Shaping an antibody interface against a Legionella coiled-coil protein

The target is a coiled-coil protein from Legionella israelensis, or possibly one domain of it: MNKKTEPLINLLDADTHDNIIRLQQKLKGLKTEISVKLESLTKEHEEYKYLQQLAEEVDIAIQQIENLMNRPITDDEADTIYNNVPMEEFSKKIANRVKEISRLKEKF

The starting design is an antibody Fv: VH: QVQLVQSGAEVKKPGASVKVSCKASGYRFTFHYIHWVRQAPGQGLEWMGTIHPRFRKANYAQKFQGRVSMTRDTSTSTVYMELSSLRYEDTAVYYCARLNIEPSSSSSNSYTLFIPYWGQGTLVTVSS VL: QSVLTQPASVSGSPGQSITISCTGTSSDVGLFDYISWYQQHPGKAPKLMIYEVTERASGVSSRFSGSKSGNTASLTISGLQAEDEADYYCFSYLSVKNVVFGGGTKLTVL

Modelled complex:
Amino acid sequence: MNKKTEPLINLLDADTHDNIIRLQQKLKGLKTEISVKLESLTKEHEEYKYLQQLAEEVDIAIQQIENLMNRPITDDEADTIYNNVPMEEFSKKIANRVKEISRLKEKF
Amino acid sequence: QVQLVQSGAEVKKPGASVKVSCKASGYRFTFHYIHWVRQAPGQGLEWMGTIHPRFRKANYAQKFQGRVSMTRDTSTSTVYMELSSLRYEDTAVYYCARLNIEPSSSSSNSYTLFIPYWGQGTLVTVSS
Amino acid sequence: QSVLTQPASVSGSPGQSITISCTGTSSDVGLFDYISWYQQHPGKAPKLMIYEVTERASGVSSRFSGSKSGNTASLTISGLQAEDEADYYCFSYLSVKNVVFGGGTKLTVL
Repeated sequence: MNKKTEPLINLLDADTHDNIIRLQQKLKGLKTEISVKLESLTKEHEEYKYLQQLAEEVDIAIQQIENLMNRPITDDEADTIYNNVPMEEFSKKIANRVKEISRLKEKF
Repeated sequence: QVQLVQSGAEVKKPGASVKVSCKASGYRFTFHYIHWVRQAPGQGLEWMGTIHPRFRKANYAQKFQGRVSMTRDTSTSTVYMELSSLRYEDTAVYYCARLNIEPSSSSSNSYTLFIPYWGQGTLVTVSS
Repeated sequence: QSVLTQPASVSGSPGQSITISCTGTSSDVGLFDYISWYQQHPGKAPKLMIYEVTERASGVSSRFSGSKSGNTASLTISGLQAEDEADYYCFSYLSVKNVVFGGGTKLTVL
């Protein structure tokens, strides 16, 4: 039986796929670093609350990317992704996420 | 049911080229990467490269850059792997295989990649 | 290109358990759950057994299990049977164009 849709991650060219994977690896790595630091702090420490908030922001970013990449895509949408304006918007989102992870890493 | 059916065995002389076909059925051909993997007699598996049928550009392992070409024909749901300037050490069974990319249940990664569907293999023998 | 290290061969008797190791780097094995395992009988295409380190492929016996510790992934086969005699490959799949194979392990059932 042929599927009518596939998740967006299946329909990316190899370079875009690689960039998305690297971004998610960086975000999950950052989450782990924050978690380790939190284990070394008491809950009364002022930095503890800040790091918890930062961890939540990282989780939200991870979830937003996963939701986008798991979105079911039809044949018509797949052609649109690579033939017109939505691909340019997608590339801008990737670039903005890379910039965001650099900023989060500097705070840490 | 996903099937990958490859062209038959070939015998070639050194310096020649070979083109192996892999006809896909049972799924949306333009939605999934196809990999090519070879195995010399008594040796392990060796990744050669991949093509997504929606794109003209393929990605090749460094070892095969300049000698391998992967193409597709969407009207027949068929991918092709062509290896040129054949040498004796290119004697191998050549497999096409479909990549699956699925959401991960792991907290460590967002996606899992694996290869559940393989063609039957095509023996290419290079001999004088 | 990176290589995952597997023992060249392992052996066991019917009914025993055996473990095949697959060692790489933190990026190939340790940090992420990218390892999959393939069984190959002579003259046949590889068959997916385990993906995502621990997940059994559909139709694969519960005698097969996967795990990892540090930079080493392991395939464990319990209740060893004659039909388990085959070559086994670990495979790390970082992205669609970044894949690393192990050299393979020949399992002999004595």

Residues are numbered sequentially along each chain. All structures and effects here come from computation, with none measured by experiment.

The design sits against a largely helical surface. Heavy-chain CDR-H1 and CDR-H2 cover the target's stretch from E6 to D15 and reach across to D75–Y82, with heavy-chain R28, R54 and K57 forming salt bridges to the target's D75, D79 and D15. CDR-H3 extends over the target's I9, Q24, E66 and M69, while the light chain follows the helix from A14 to Q25.

1. What happens with heavy-chain H52→F + R54→V? Binding is predicted to diminish sharply. In CDR-H2, H52 had hydrogen-bonded to the backbone of the target's N10, while R54 bonded to the backbone of its A78 and paired with its D79. Neither hydrophobic replacement can form such bonds, but the variant has no reliable modelled pose, so its contacts and each swap's share of the loss are unknown.

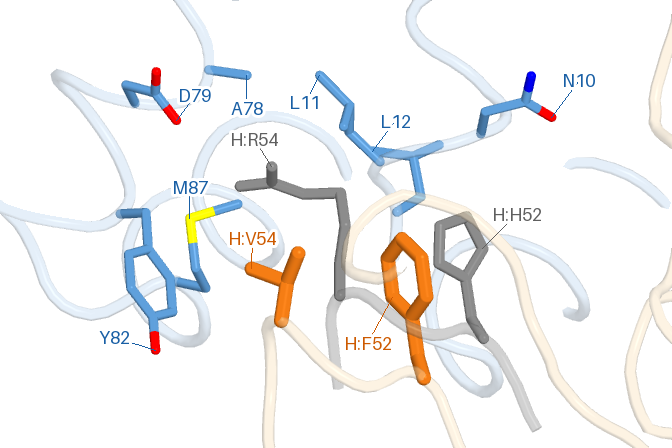
Heavy-chain H52→F + R54→V near the target's N10, A78 and D79, with old side chains in gray, new ones in orange and target residues in blue. Here and below, any dashes link polar atoms that lie close in one sampled model; some don't hold up in repeat predictions, and the text doesn't count them.

2. How does heavy-chain P103→R fare? Predicted binding is essentially unchanged. This CDR-H3 proline only grazes the target's N70, and arginine grazes E66 as well without forming a salt bridge. A few contacts appear elsewhere to no net benefit, and the starting design remains the running best.

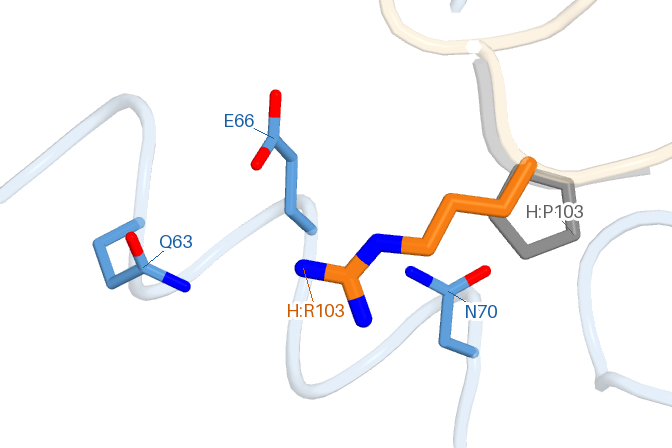
Heavy-chain P103→R beside the target's Q63, E66 and N70.

3. What about heavy-chain R54→W alone? The swap is predicted to diminish binding. Tryptophan rests against the target's Y82 but gives up the contacts with A78 and the salt bridge to D79, and heavy-chain I101 loses hold of the target's N10. Aromatic packing appears a poor substitute for positive charge beside this acidic patch.

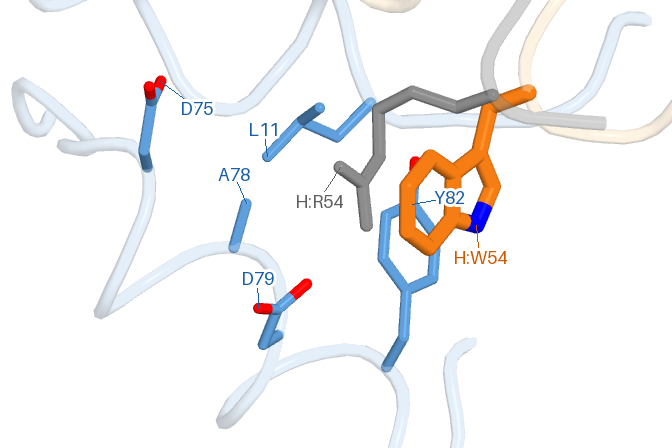
Heavy-chain R54→W near the target's A78, D79 and Y82.

4. What comes of heavy-chain N109→S + L113→F? The pair is predicted to boost binding and becomes the running best. In CDR-H3, serine brushes the target's K28 just as asparagine did, while phenylalanine extends leucine's light touch on the target's H17 to I21. Nearby, heavy-chain Y111 gains packing on the target's I21, and light-chain Y93 and V96 gain hydrogen bonds to its H17 and D18. The larger ring may help these loops settle against the helix, though neither swap is tested alone.

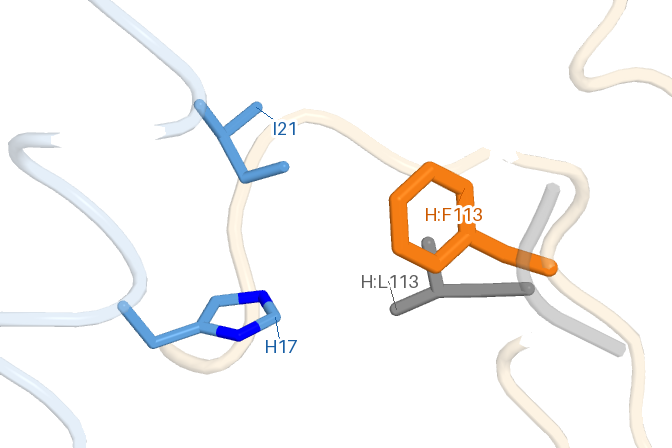
Heavy-chain L113→F beside the target's H17 and I21.

5. Where does heavy-chain H52→S + light-chain F32→Q lead? It is predicted to diminish binding greatly. Serine, shorter than histidine, loses the bond to the target's N10 backbone. In CDR-L1, glutamine replaces packing on the target's Q25 with a hydrogen bond. The light chain gains other polar contacts, but heavy-chain S107 and S110 lose their bonds to the target's K28, Q24 and E66. Either swap could be responsible, and the running best stands.

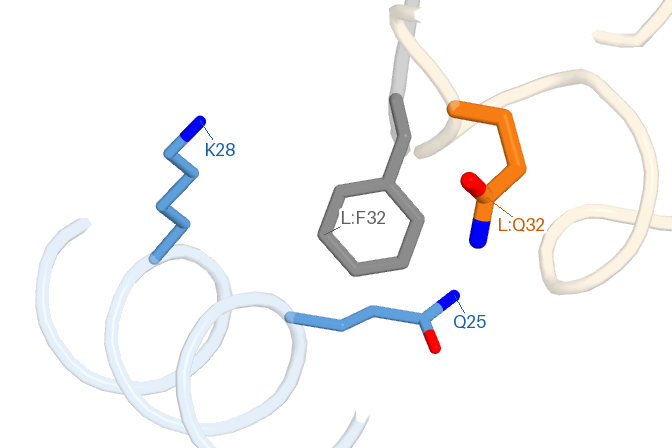
Light-chain F32→Q beside the target's Q25 and K28.

6. What is the effect of heavy-chain R28→K + F55→N? Predicted binding diminishes steeply. In CDR-H1, lysine still touches the target's D75 but lacks arginine's salt bridge. In CDR-H2, phenylalanine had covered the target's L11, L12, D13 and Y82, whereas the small, polar asparagine hardly reaches D13. Both the lost ion pair and the uncovered hydrophobic surface plausibly contribute.

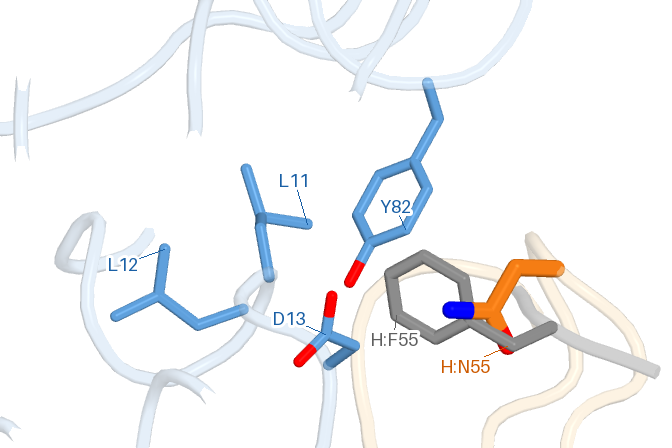
Heavy-chain F55→N near the target's L11, L12, D13 and Y82.

7. What does light-chain V96→I do? It is predicted to boost binding, and this variant takes over as the running best. Isoleucine keeps valine's packing on the target's A14 and H17 and its backbone bond to D18. It also packs on D18, a contact that neighbouring light-chain K97 gives up. One extra carbon seems to improve the fit of CDR-L3 against the helix.

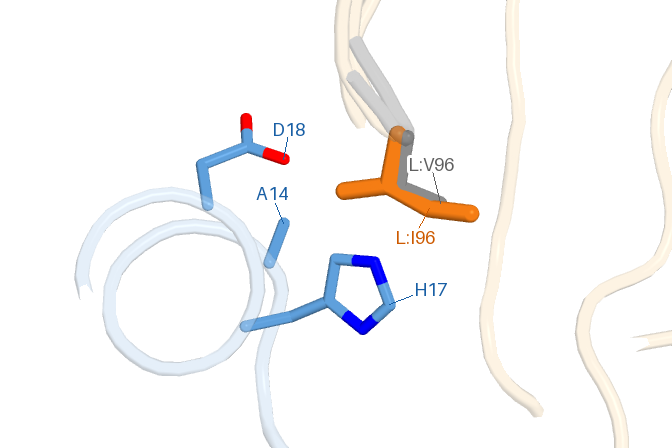
Light-chain V96→I against the target's A14, H17 and D18.

8. How about heavy-chain F31→E + light-chain F32→L? Together they are predicted to diminish binding markedly. Heavy-chain F31 in CDR-H1 had lain against the target's T5, E6, L11 and D75. Glutamate retains some packing but brings negative charge close to E6 and D75, while the light-chain leucine loses the target's Q25. Repulsion is a likely cause, although it cannot be separated from the loss of the two rings.

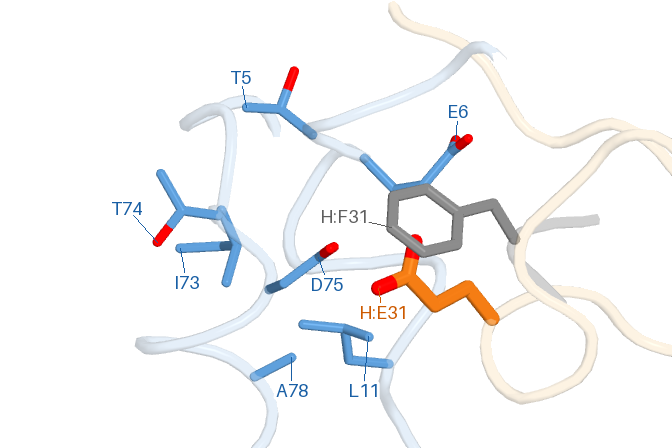
Heavy-chain F31→E among the target's T5, E6, L11 and D75.

9. What follows from heavy-chain I101→T? This single CDR-H3 swap is predicted to diminish binding sharply. Isoleucine had packed on the target's I9, and threonine instead hydrogen-bonds to N10. The trade suggests that hydrophobic contact with I9 is worth much more than a new polar bond, which has to compete with water.

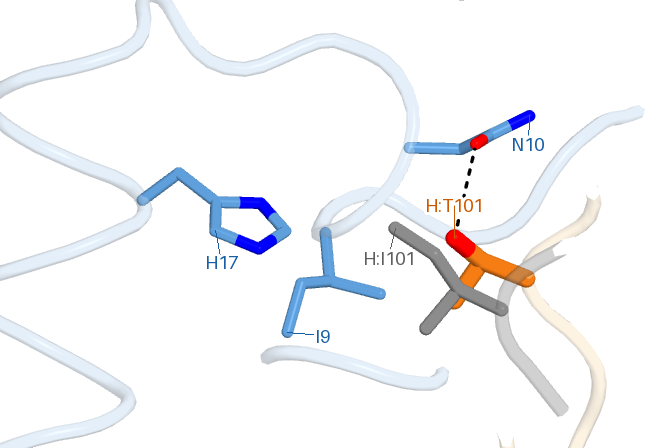
Heavy-chain I101→T beside the target's I9, N10 and H17.

10. How does light-chain Y93→I turn out? Binding is predicted to diminish. The CDR-L3 tyrosine had both hydrogen-bonded to the target's H17 and packed on its I21. Isoleucine makes no lasting contact, and light-chain Y34 also loses its bond to the target's Q25. Hydrophobicity alone seems insufficient without tyrosine's reach and hydroxyl.

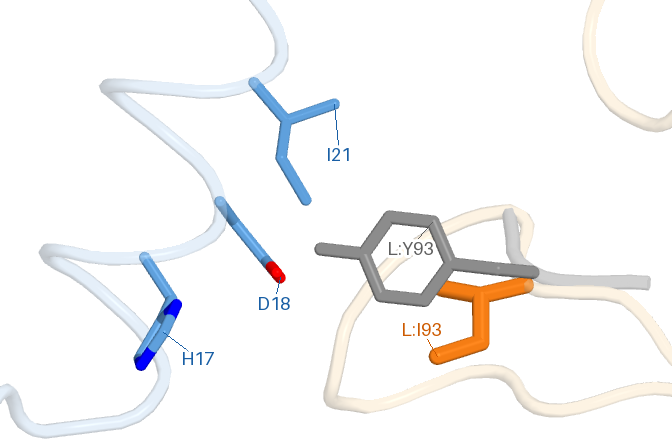
Light-chain Y93→I near the target's H17, D18 and I21.

11. What happens with heavy-chain Y111→F? The swap is predicted to boost binding and joins the running best. Removing this CDR-H3 hydroxyl sacrifices a hydrogen bond to the target's N70, but the ring stays on I9 and I21 and adds packing on M69. Light-chain F32 also gains contact with the target's K28. A fully nonpolar ring probably suits this cluster of hydrophobic side chains better.

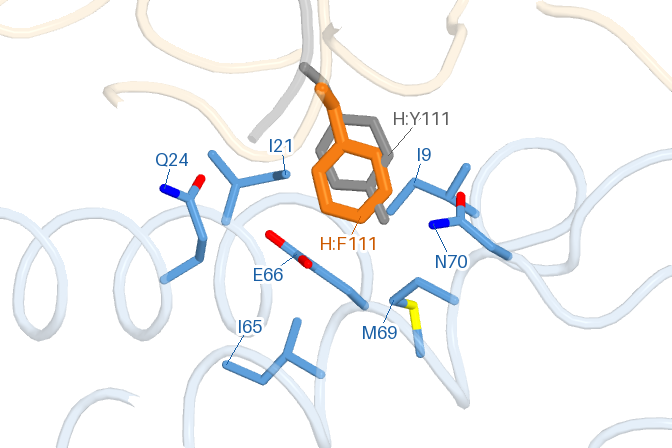
Heavy-chain Y111→F among the target's I9, I21, M69 and N70.

12. What does light-chain L31→R bring? It is predicted to diminish binding. The CDR-L1 leucine has no steady contact with the target, and arginine merely skims its Q25 and G29. Light-chain K97 loses packing on the target's D18, but these small shifts do not clearly explain the result.

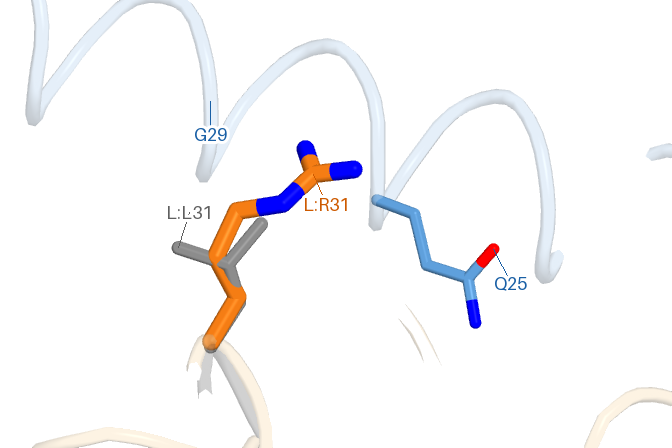
Light-chain L31→R near the target's Q25 and G29.

13. What about heavy-chain S110→G + light-chain I96→F? The combination is predicted to diminish binding greatly. In CDR-H3, glycine gives up serine's packing on the target's Q24 and E66 and its hydrogen bond to E66. Phenylalanine keeps most of isoleucine's contacts but, despite its size, loses packing on the target's D18. Heavy-chain S107 also lets go of the target's K28. A looser loop, an ill-fitting ring or both may be at work.

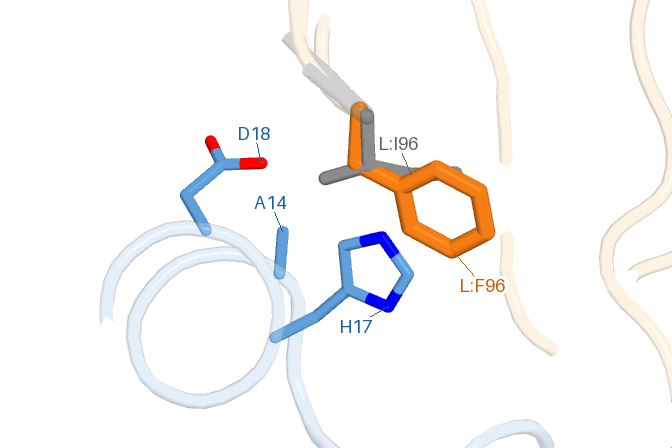
Light-chain I96→F against the target's A14, H17 and D18.

14. What results from heavy-chain S109→Q? Predicted binding diminishes, so the running best is kept. Serine only brushes the target's K28, and glutamine adds just a glancing touch on Q24. Meanwhile, light-chain F32 loses packing on the target's K28, and contacts with its A78 and D18 slip too. The longer side chain may disturb its neighbours without gaining a hold of its own.

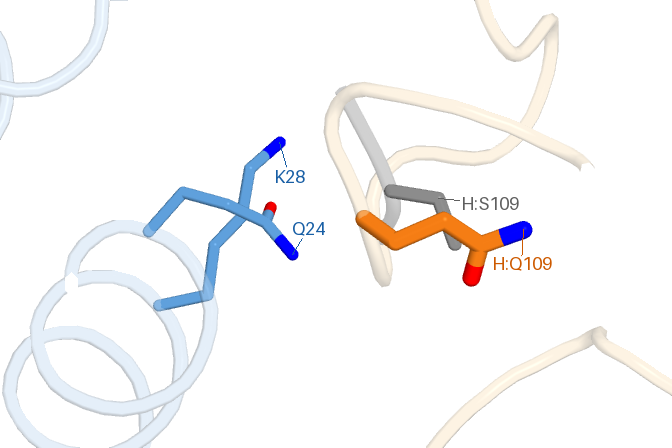
Heavy-chain S109→Q beside the target's Q24 and K28.

The best design overall carries heavy-chain N109→S + Y111→F + L113→F and light-chain V96→I. It has a confidently modelled interface and is predicted to bind far better than the start.

Its sequence is: VH: QVQLVQSGAEVKKPGASVKVSCKASGYRFTFHYIHWVRQAPGQGLEWMGTIHPRFRKANYAQKFQGRVSMTRDTSTSTVYMELSSLRYEDTAVYYCARLNIEPSSSSSSSFTFFIPYWGQGTLVTVSS VL: QSVLTQPASVSGSPGQSITISCTGTSSDVGLFDYISWYQQHPGKAPKLMIYEVTERASGVSSRFSGSKSGNTASLTISGLQAEDEADYYCFSYLSIKNVVFGGGTKLTVL

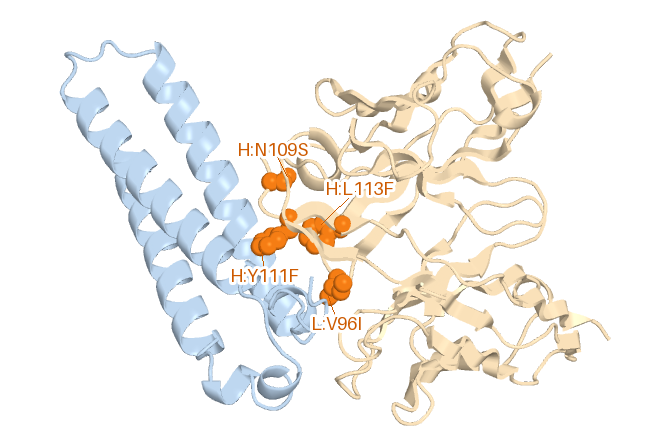
The whole final complex, with the target in pale blue, the binder in pale orange and the side chains that differ from the start as orange spheres.

So what does this target want? The predictions favor hydrophobic cover over its I9, I21 and M69, supplied by heavy-chain I101 and F111, with heavy-chain F113 alongside. On the target's A14–I21 helix face, they favor isoleucine at light-chain 96 and tyrosine at light-chain 93. Its acidic D75, D79 and D15 are met by positive side chains at heavy-chain 28, 54 and 57 and light-chain 97, though only R54 is tested alone.

Paired swaps argue more tentatively for keeping the rings of heavy-chain F31 and F55 and light-chain F32, and the hydrogen bonds of heavy-chain H52 and S110. The predictions weigh against trading the packing on the target's I9 for a polar bond, placing negative charge near its E6 and D75, and adding long side chains that find no firm partner at the rim, as at heavy-chain 109 and light-chain 31.